# Tuning a minibinder against an Actinobacillus seminis PIN like domain-containing protein

Target sequence (possibly one domain of the protein): MLDIEELERNEANNFISFFDFIRLFVDKNPNIPLNKIIKFIESKFDPFEPDVVFVEESFFKVEDSYPSIFWDFIAALRDRTEKGIDTYYFIDDDNYNRYFLYKSKMLSTFAIPEALTNNNKDEITQLKATIEQLQEENRKQAEIIAQLEKKSADIVLEDYEADLPDGINADKLANFISLIINPELLEKNGEIPSYSRLHSKLDTKHKGNRLIPSKNTIKKYLNQL

Starting binder: KITKSEARSLFDFIVSLSALAPGDSRFRKAMRRVLRDFRFYFDFDENEDLRREFERRFRRRRR

Predicted structure:
Amino acid sequence: MLDIEELERNEANNFISFFDFIRLFVDKNPNIPLNKIIKFIESKFDPFEPDVVFVEESFFKVEDSYPSIFWDFIAALRDRTEKGIDTYYFIDDDNYNRYFLYKSKMLSTFAIPEALTNNNKDEITQLKATIEQLQEENRKQAEIIAQLEKKSADIVLEDYEADLPDGINADKLANFISLIINPELLEKNGEIPSYSRLHSKLDTKHKGNRLIPSKNTIKKYLNQL
Amino acid sequence: KITKSEARSLFDFIVSLSALAPGDSRFRKAMRRVLRDFRFYFDFDENEDLRREFERRFRRRRR
């Protein structure tokens, strides 16, 4: 059975990110300033037509390469150096991780053993296992939360329609309640008006509102109190 | 703006009416919409005890 994620991972293994490519040189040359490392890298390419495959993460295809952008990235890296960002750490620019070089071509251009590109395999494998464990625990916690929400709904009788008194519609009662949450409907002493006065006040306040219950409906609600 | 006494009277009235449909899920869903509107009519900062009591009666029971 074809595993699409495995097939995509195999194609990505043919590439190395721009960040990881620069890091190969920085890690092996800790006493050499970044600008000198950049100059060495530049020295291996034709300055007018660099022979590189340079692609964005979503396009691991040689025909989608924009080699001129490679120089844009080199120039940006030099600009950071001129602004005093002479660090191993390219912390605020994800672009260096979103653009990729064809690995075998770069390894051959600089005579780099492929083994040097695999130095974190065991650590990556352990981190992936930890991520999967944490994702599984999150899934279990989400399942527990969903079960508790279901139990709470069962207590509120989610699948059980309560026996409402005859003539009482839940939506109509809620509409009535929404209309009466107005203190102007109270008597001056704060008391609740009679059903007849309450209907009159609602009809005056909300003239023409078809959601106002009939006087008899209001009487029915109040008589059951 | 309403007084605390008027807010209590309206709240007690609403609670009494809500007892007509105890445990009905359709009614509880509708009352959550009313709670949203209720906060626009009352200053819950001055009536925090009423807000907590209203939410206790009409919120989903998730704690």
């Amino acid at each position: 059975m074809l595993d699409i994620e495995e097939l995509e991972r195999n194609e990505a293994n043919n590439f190395i990110s721009f960040f990881d490519f620069i890091r190969l040189f920085v890690d092996k040359n800790p006493n050499i300033p970044l600008n000198k490392i950049i100059k060495f890298i530049e020295s291996k390419f034709d300055p007018f037509e660099p022979d590189v495959v340079f692609v964005e993460e979503s396009f691991f295809k040689v025909e989608d390469s924009y080699p001129s952008i490679f120089w844009d990235f080199i120039a940006a890296l030099r600009d950071r150096t001129e602004k005093g960002i002479d660090t191993y750490y390219f912390i605020d620019d994800d672009n260096y991780n979103r653009y990729f070089l064809y690995k075998s071509k770069m390894l051959s251009t600089f005579a780099i053993p492929e083994a040097l590109t695999n130095n974190n395999k065991d650590e990556i494998t352990q981190l992936k296992a930890t991520i999967e464990q944490l994702q599984e625990e999150n899934r279990k916690q989400a399942e527990i939360i969903a079960q508790l929400e279901k139990k709470s709904a069962d207590i509120v009788l989610e699948d059980y329609e309560a026996d409402l008194p005859d003539g009482i519609n839940a939506d109509k009662l809620a509409n009535f309640i929404s209309l009466i949450i107005n203190p102007e409907l109270l008597e001056k002493n704060g008391e609740i008006p009679s059903y007849s006065r309450l209907h009159s006040k609602l009809d005056t306040k909300h003239k023409g509102n078809r959601l106002i219950p009939s006087k008899n409906t209001i009487k029915k609600y109040l008589n059951q109190l | 703006k309403i007084t605390k006494s008027e807010a209590r009277s309206l709240f007690d009235f609403i609670v009494s009416l809500s007892a007509l449909a105890p445990g009905d899920s359709r009614f509880r869903k509708a009352m959550r919409r009313v709670l949203r509107d209720f906060r626009f009519y009352f200053d819950f900062d001055e009536n925090e005890d009423l807000r907590r009591e209203f939410e206790r009666r009409f919120r989903r029971r998730r704690r």

The site centres on a target helix carrying L173, A174, F176, I177 and I180, with more nonpolar surface at I181, P183, L186, I192 and L225. Its polar residues include D159, E161, D171, N175 and S178. The binder has 63 residues, so any higher number belongs to the target.

All structures and binding effects here are computed predictions, not laboratory measurements. Each design is compared with the parent, meaning the best design so far. The first parent is the starting binder, which cannot be placed confidently on the target.

## 1. I14V and F38K

The predicted interaction between the target and the I14V/F38K variant benefits. The binder now has a defined pose, with V14 in its first helix against I177 and I181, and K38 in its second helix against I181. Valine may fit more easily, and lysine can pack with its hydrocarbon stem while keeping its charge in water, but their contributions can't be separated. Both are kept.

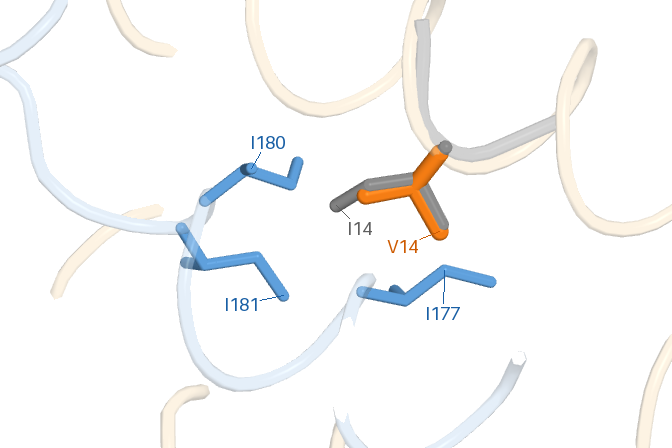
I14V near target I177, I180 and I181, with the old binder overlaid on the new pose (old side chain gray, new orange, target blue). The close-ups each come from a single predicted structure, whose polar contacts are dashed; the discussion ignores those that don't recur across predictions.

## 2. R36K and R62I

With R36K and R62I, the modelled complex stays about as strong as before. The pose moves, but neither position 36 in helix 2 nor position 62 in the tail holds a steady target contact before or after, which probably explains the tie. The parent stays.

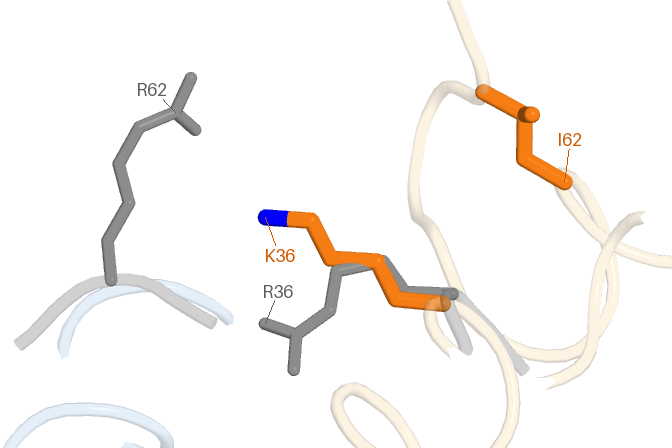
R36K and R62I in overlay, with no target residue near enough to draw.

## 3. V34I and R63Q

After V34I and R63Q, the binder is expected to gain affinity over the parent. In helix 2, I34 keeps valine's contact with S178 and also reaches A174, while K38 gains a hydrogen bond to the S178 backbone in the adjusted pose. Position 63 engages nothing either way, so isoleucine's extra carbon is the likelier cause. Both swaps carry forward.

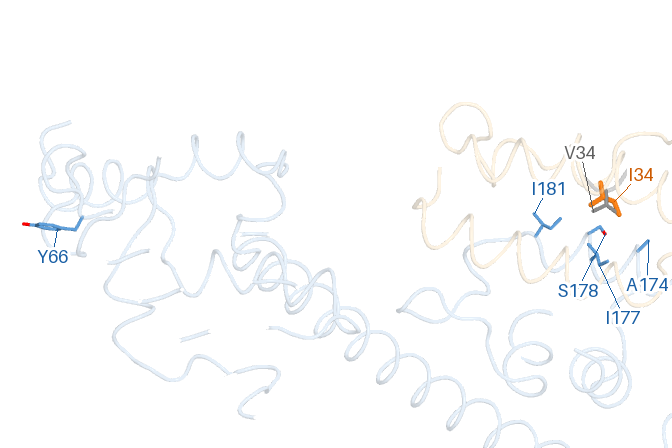
V34I among target A174, I177, S178 and I181.

## 4. L17I and D24E

The modelled interaction of the L17I/D24E variant with the target suffers. In helix 1, residue 17 trades I180 for L173, and binder F13 loses L225. Loop residue 24, which only grazed A170, now rests on L164 with its negative charge near E161. Either the altered packing or the repulsion could be responsible. Neither swap is kept.

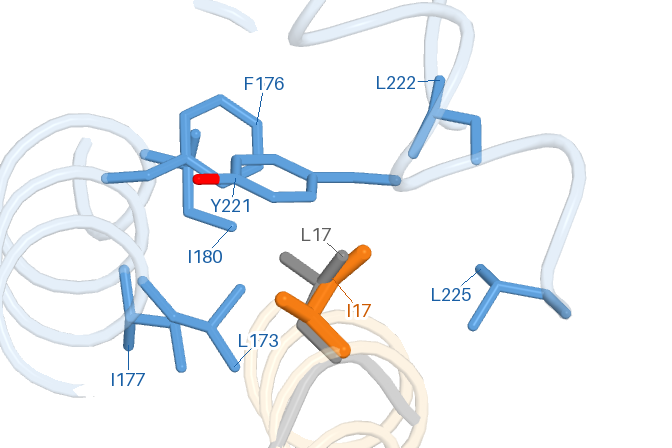
L17I in overlay beside target L173, F176, I177, I180 and L225.

## 5. S16D and F27E

Owing to S16D and F27E, the predicted complex weakens sharply, and no reliable pose remains. In the parent, S16 lies against L225, and F27 in helix 2 covers A170, L173, A174 and I177. Both swaps would put a carboxylate on nonpolar surface, where shedding its water is probably too costly. They are dropped.

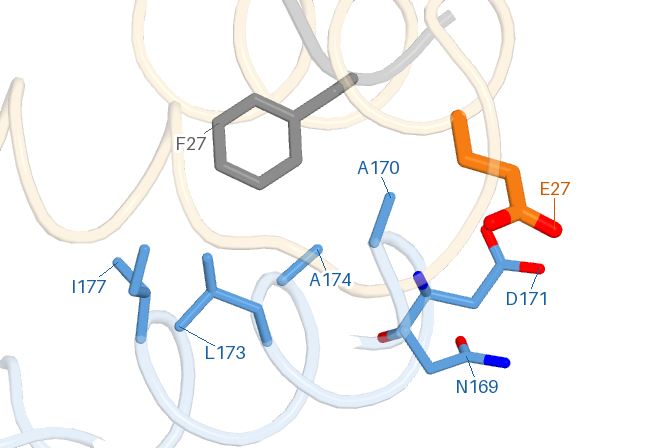
F27E laid onto the parent's pose, near target A170, L173, A174 and I177.

## 6. V14Y

After V14Y, the binder shows a large predicted loss in affinity and can no longer be placed with confidence. Valine sits against I177 and I181, in a space that seems too tight for a tyrosine ring. V14 stays.

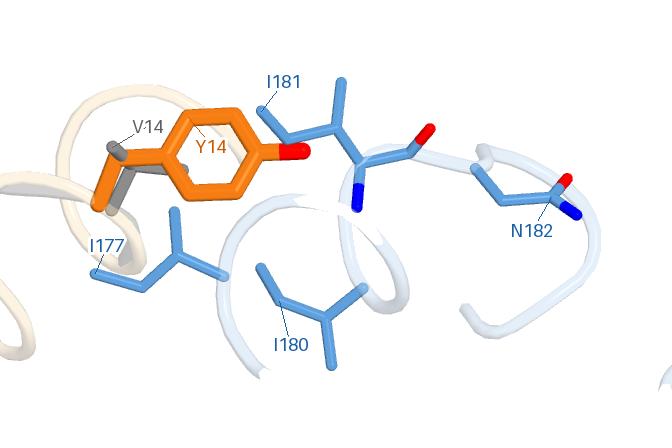
V14Y laid onto the parent's pose, facing target I177, I180 and I181.

## 7. L10A, F27L, A30P and Y41F

With L10A, F27L, A30P and Y41F, the computed interaction suffers. The binder adopts a different pose, in which residue 10 loses N182, residue 27 loses A170, and residue 41 leaves I181 and P183. P30 meets A174, I177 and S178, more than alanine did, but proline may strain helix 2. No single swap can be blamed, and none is kept.

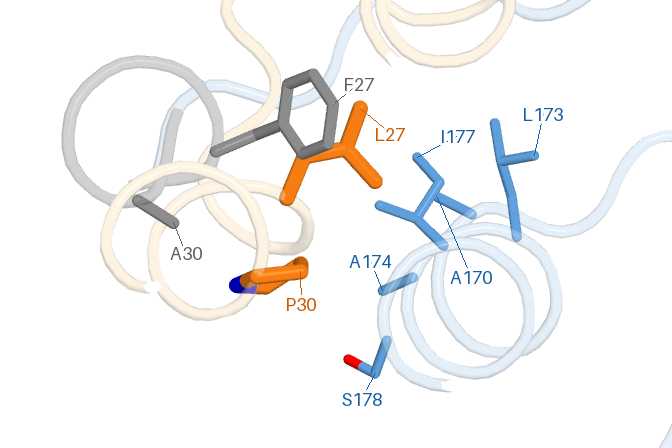
F27L and A30P in overlay, with target A170, L173, A174, I177 and S178.

## 8. I2P, F13L, S16A and L20I

Owing to I2P, F13L, S16A and L20I, the complex is predicted to weaken. F13 in helix 1 spans I180, I192, L198, L222 and L225, whereas leucine reaches only I180 and I192. Positions 2 and 16 keep their partners, and residue 20 exchanges I168 and Y221 for P165. Elsewhere on the binder, L17 trades I180 for Y221 and K38 loses its hydrogen bond. The missing ring is a plausible cause, though not isolated. The parent stands.

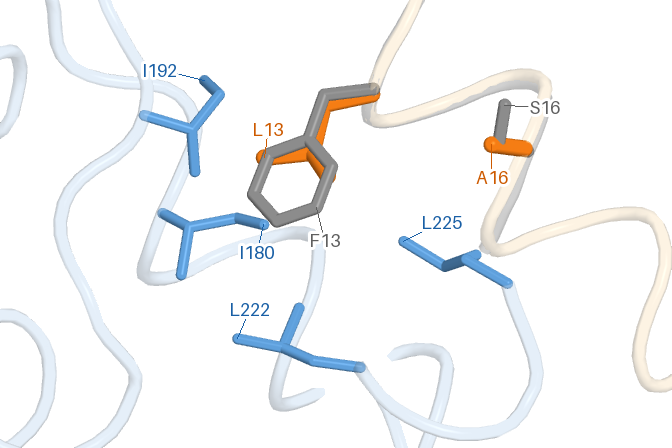
F13L and S16A in overlay, beside target I180, I192, L222 and L225.

## 9. L35R

After L35R, expected affinity falls far below the parent's, and the pose becomes uncertain. L35 in helix 2 only brushes I181, so its target contacts don't explain so large a loss. Perhaps leucine supports the binder's own fold. It is retained.

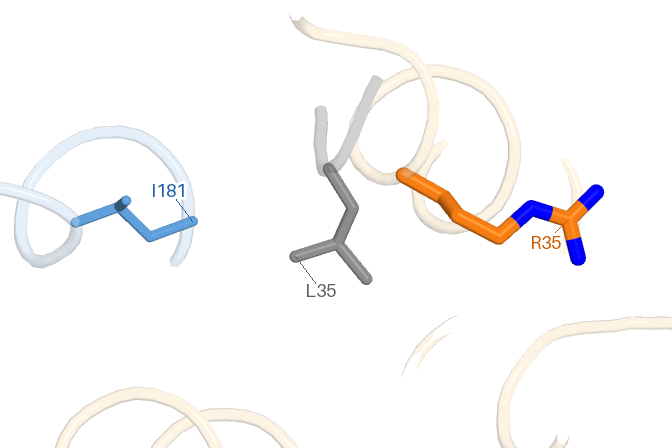
L35R laid onto the parent's pose, near target I181.

## 10. S16W and S18K

The predicted interaction between the target and the S16W/S18K variant suffers badly, leaving no dependable pose. In the parent's first helix, S16 meets L225 and S18 just reaches I177. A bulky indole and a long charged chain may not fit so close to the target's nonpolar face. Both serines stay.

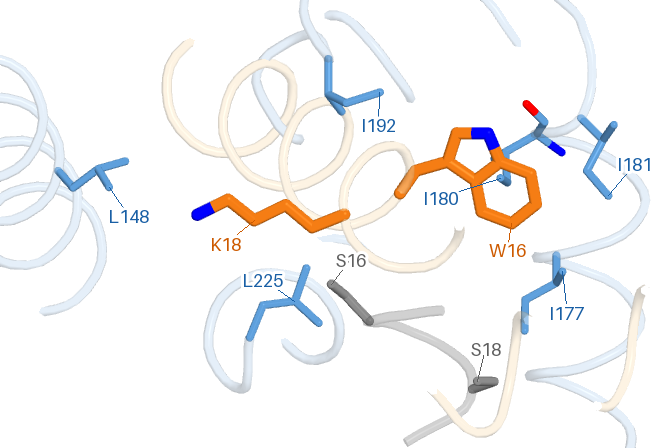
S16W and S18K laid onto the parent's pose, with target I177, I180, I181 and L225.

## 11. A30R

Owing to A30R, the modelled complex strengthens. Alanine in helix 2 hardly reached A174. Arginine lies along it, forms a salt bridge with D171, and hydrogen bonds to N175 and the D171 backbone. Its long stem and charged tip appear well suited to this boundary between nonpolar and polar surface. As the pose adjusts, binder L20 gains L225 and F27 loses I177. This becomes the parent.

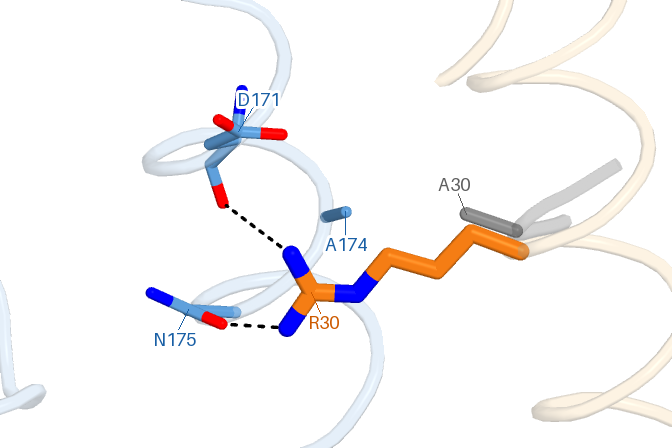
A30R with target D171, A174 and N175.

## 12. I2P, L20I, P22A and Y41I

After I2P, L20I, P22A and Y41I, the binder is predicted to gain affinity. I20 in helix 1 adds P165 and L173 while giving up L225, and F27 recovers I177. P2 and I41 keep the old partners, and loop position 22 stays unengaged. Better nonpolar fit may outweigh the loss of binder R26's salt bridge to D171 and K38's hydrogen bond.

All four swaps carry forward. I2P and L20I also appear in design 8, so a losing combination needn't rule out its members.

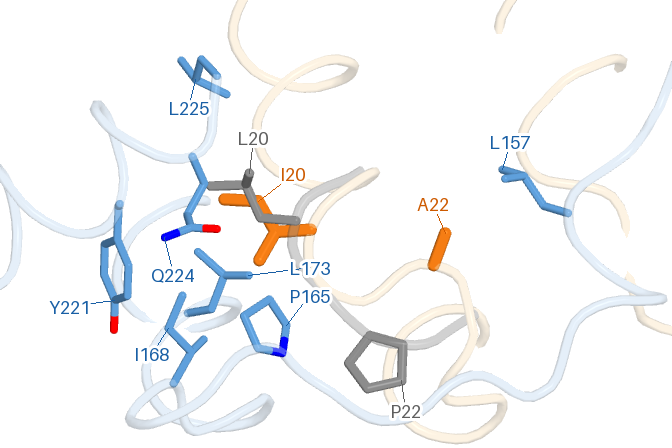
L20I and P22A in overlay, near target P165, I168, L173, Y221 and Q224.

## 13. S9T and R28H

The computed interaction of the S9T/R28H variant with the target benefits. In helix 1, serine's hydrogen bond to the G190 backbone gives way to threonine resting on I192, and the pose moves. Position 28 has no lasting target contact in either form, so threonine's added methyl is the likelier contributor. Both are kept.

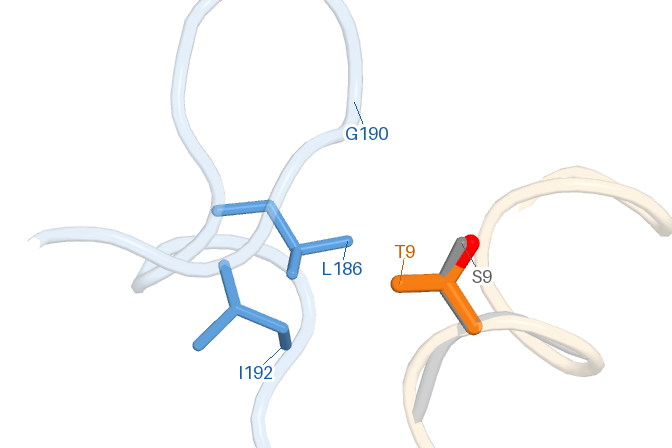
S9T in overlay, with target L186, G190 and I192.

## 14. L10Y and K29Y

Owing to L10Y and K29Y, the predicted complex weakens greatly. Y10 hydrogen bonds to the backbone of I180 and N182 but gives up leucine's contact with P183, while Y29 forfeits lysine's salt bridge to D159. Binder S16 also loses L225, and L17 loses I180. The new hydrogen bonds apparently can't repay these losses, and the parent stays.

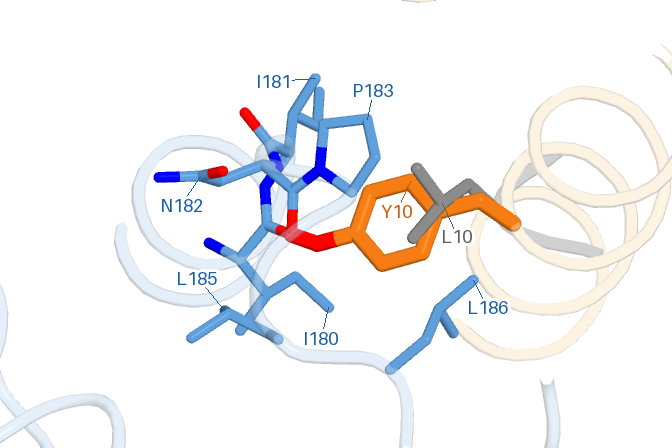
L10Y among target I180, I181, N182, P183 and L186.

## 15. I34Y and Q63V

After I34Y and Q63V, the binder is expected to lose affinity relative to the parent. Y34 keeps S178 but not A174, which binder M31 picks up, and the tail loses a faint contact with L157. L17 also leaves I180 and I41 leaves P183, suggesting that the ring disturbs packing beyond its own position. Neither swap is kept.

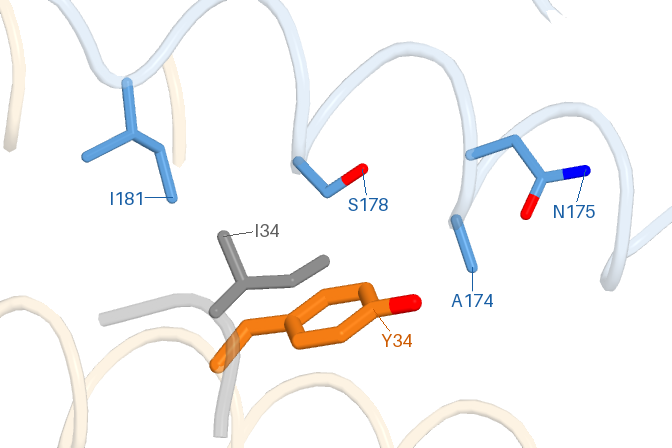
I34Y beside target A174, N175, S178 and I181.

## 16. K38I

The modelled interaction between the target and the K38I variant suffers heavily. Isoleucine still touches I181, but the binder shifts: R30 loses its hydrogen bond to the D171 backbone, and M31 replaces I34 on A174. A stiff, branched side chain may seat helix 2 less well than flexible lysine. K38 stays.

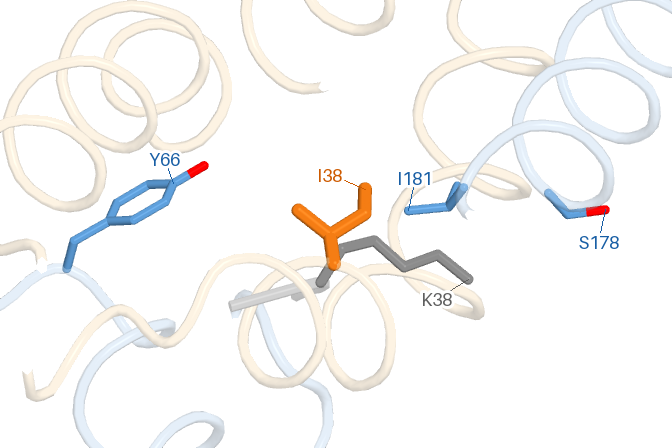
K38I with target Y66, S178 and I181.

## What this target wants

The best binder is design 13, predicted to bind far better than the start and with a confidently modelled interface. It carries I2P, S9T, I14V, L20I, P22A, R28H, A30R, V34I, F38K, Y41I and R63Q.

Final sequence: KPTKSEARTLFDFVVSLSAIAAGDSRFHKRMRRILRDKRFIFDFDENEDLRREFERRFRRRRQ

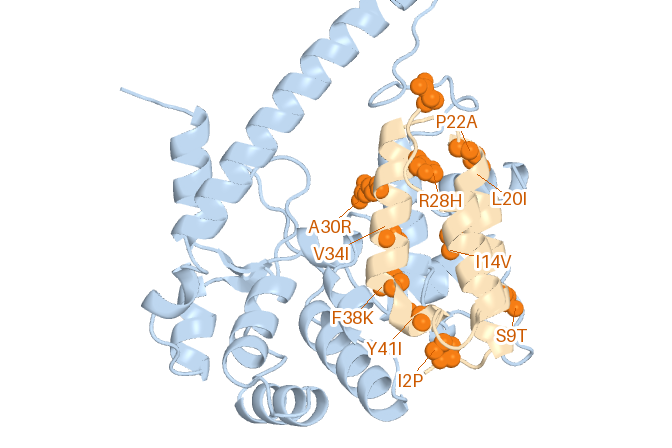
The final complex, with the target pale blue, the binder pale orange and side chains that differ from the start as orange spheres.

The predictions favor a closely fitted nonpolar face built from two helices. On helix 1, that means T9 against I192, L10 against P183 and L186, an aromatic F13 reaching L198 and L222, a compact V14 on I177 and I181, L17 on F176 and I180, and I20 near I168 and Y221. On helix 2, F27, I34 and I41 follow the target from A170 to P183.

At the margins, the predictions favor long, positively charged side chains: R30 by D171 and N175, K38 along I181, and probably K29 opposite D159.

They disfavor tyrosine at 14, arginine at 35 and isoleucine at 38, each tested alone. With less certainty, because the swaps came in groups, they also argue against acids at 16 and 27, a smaller residue at 13, proline at 30, and added bulk at 10, 16, 18 and 34.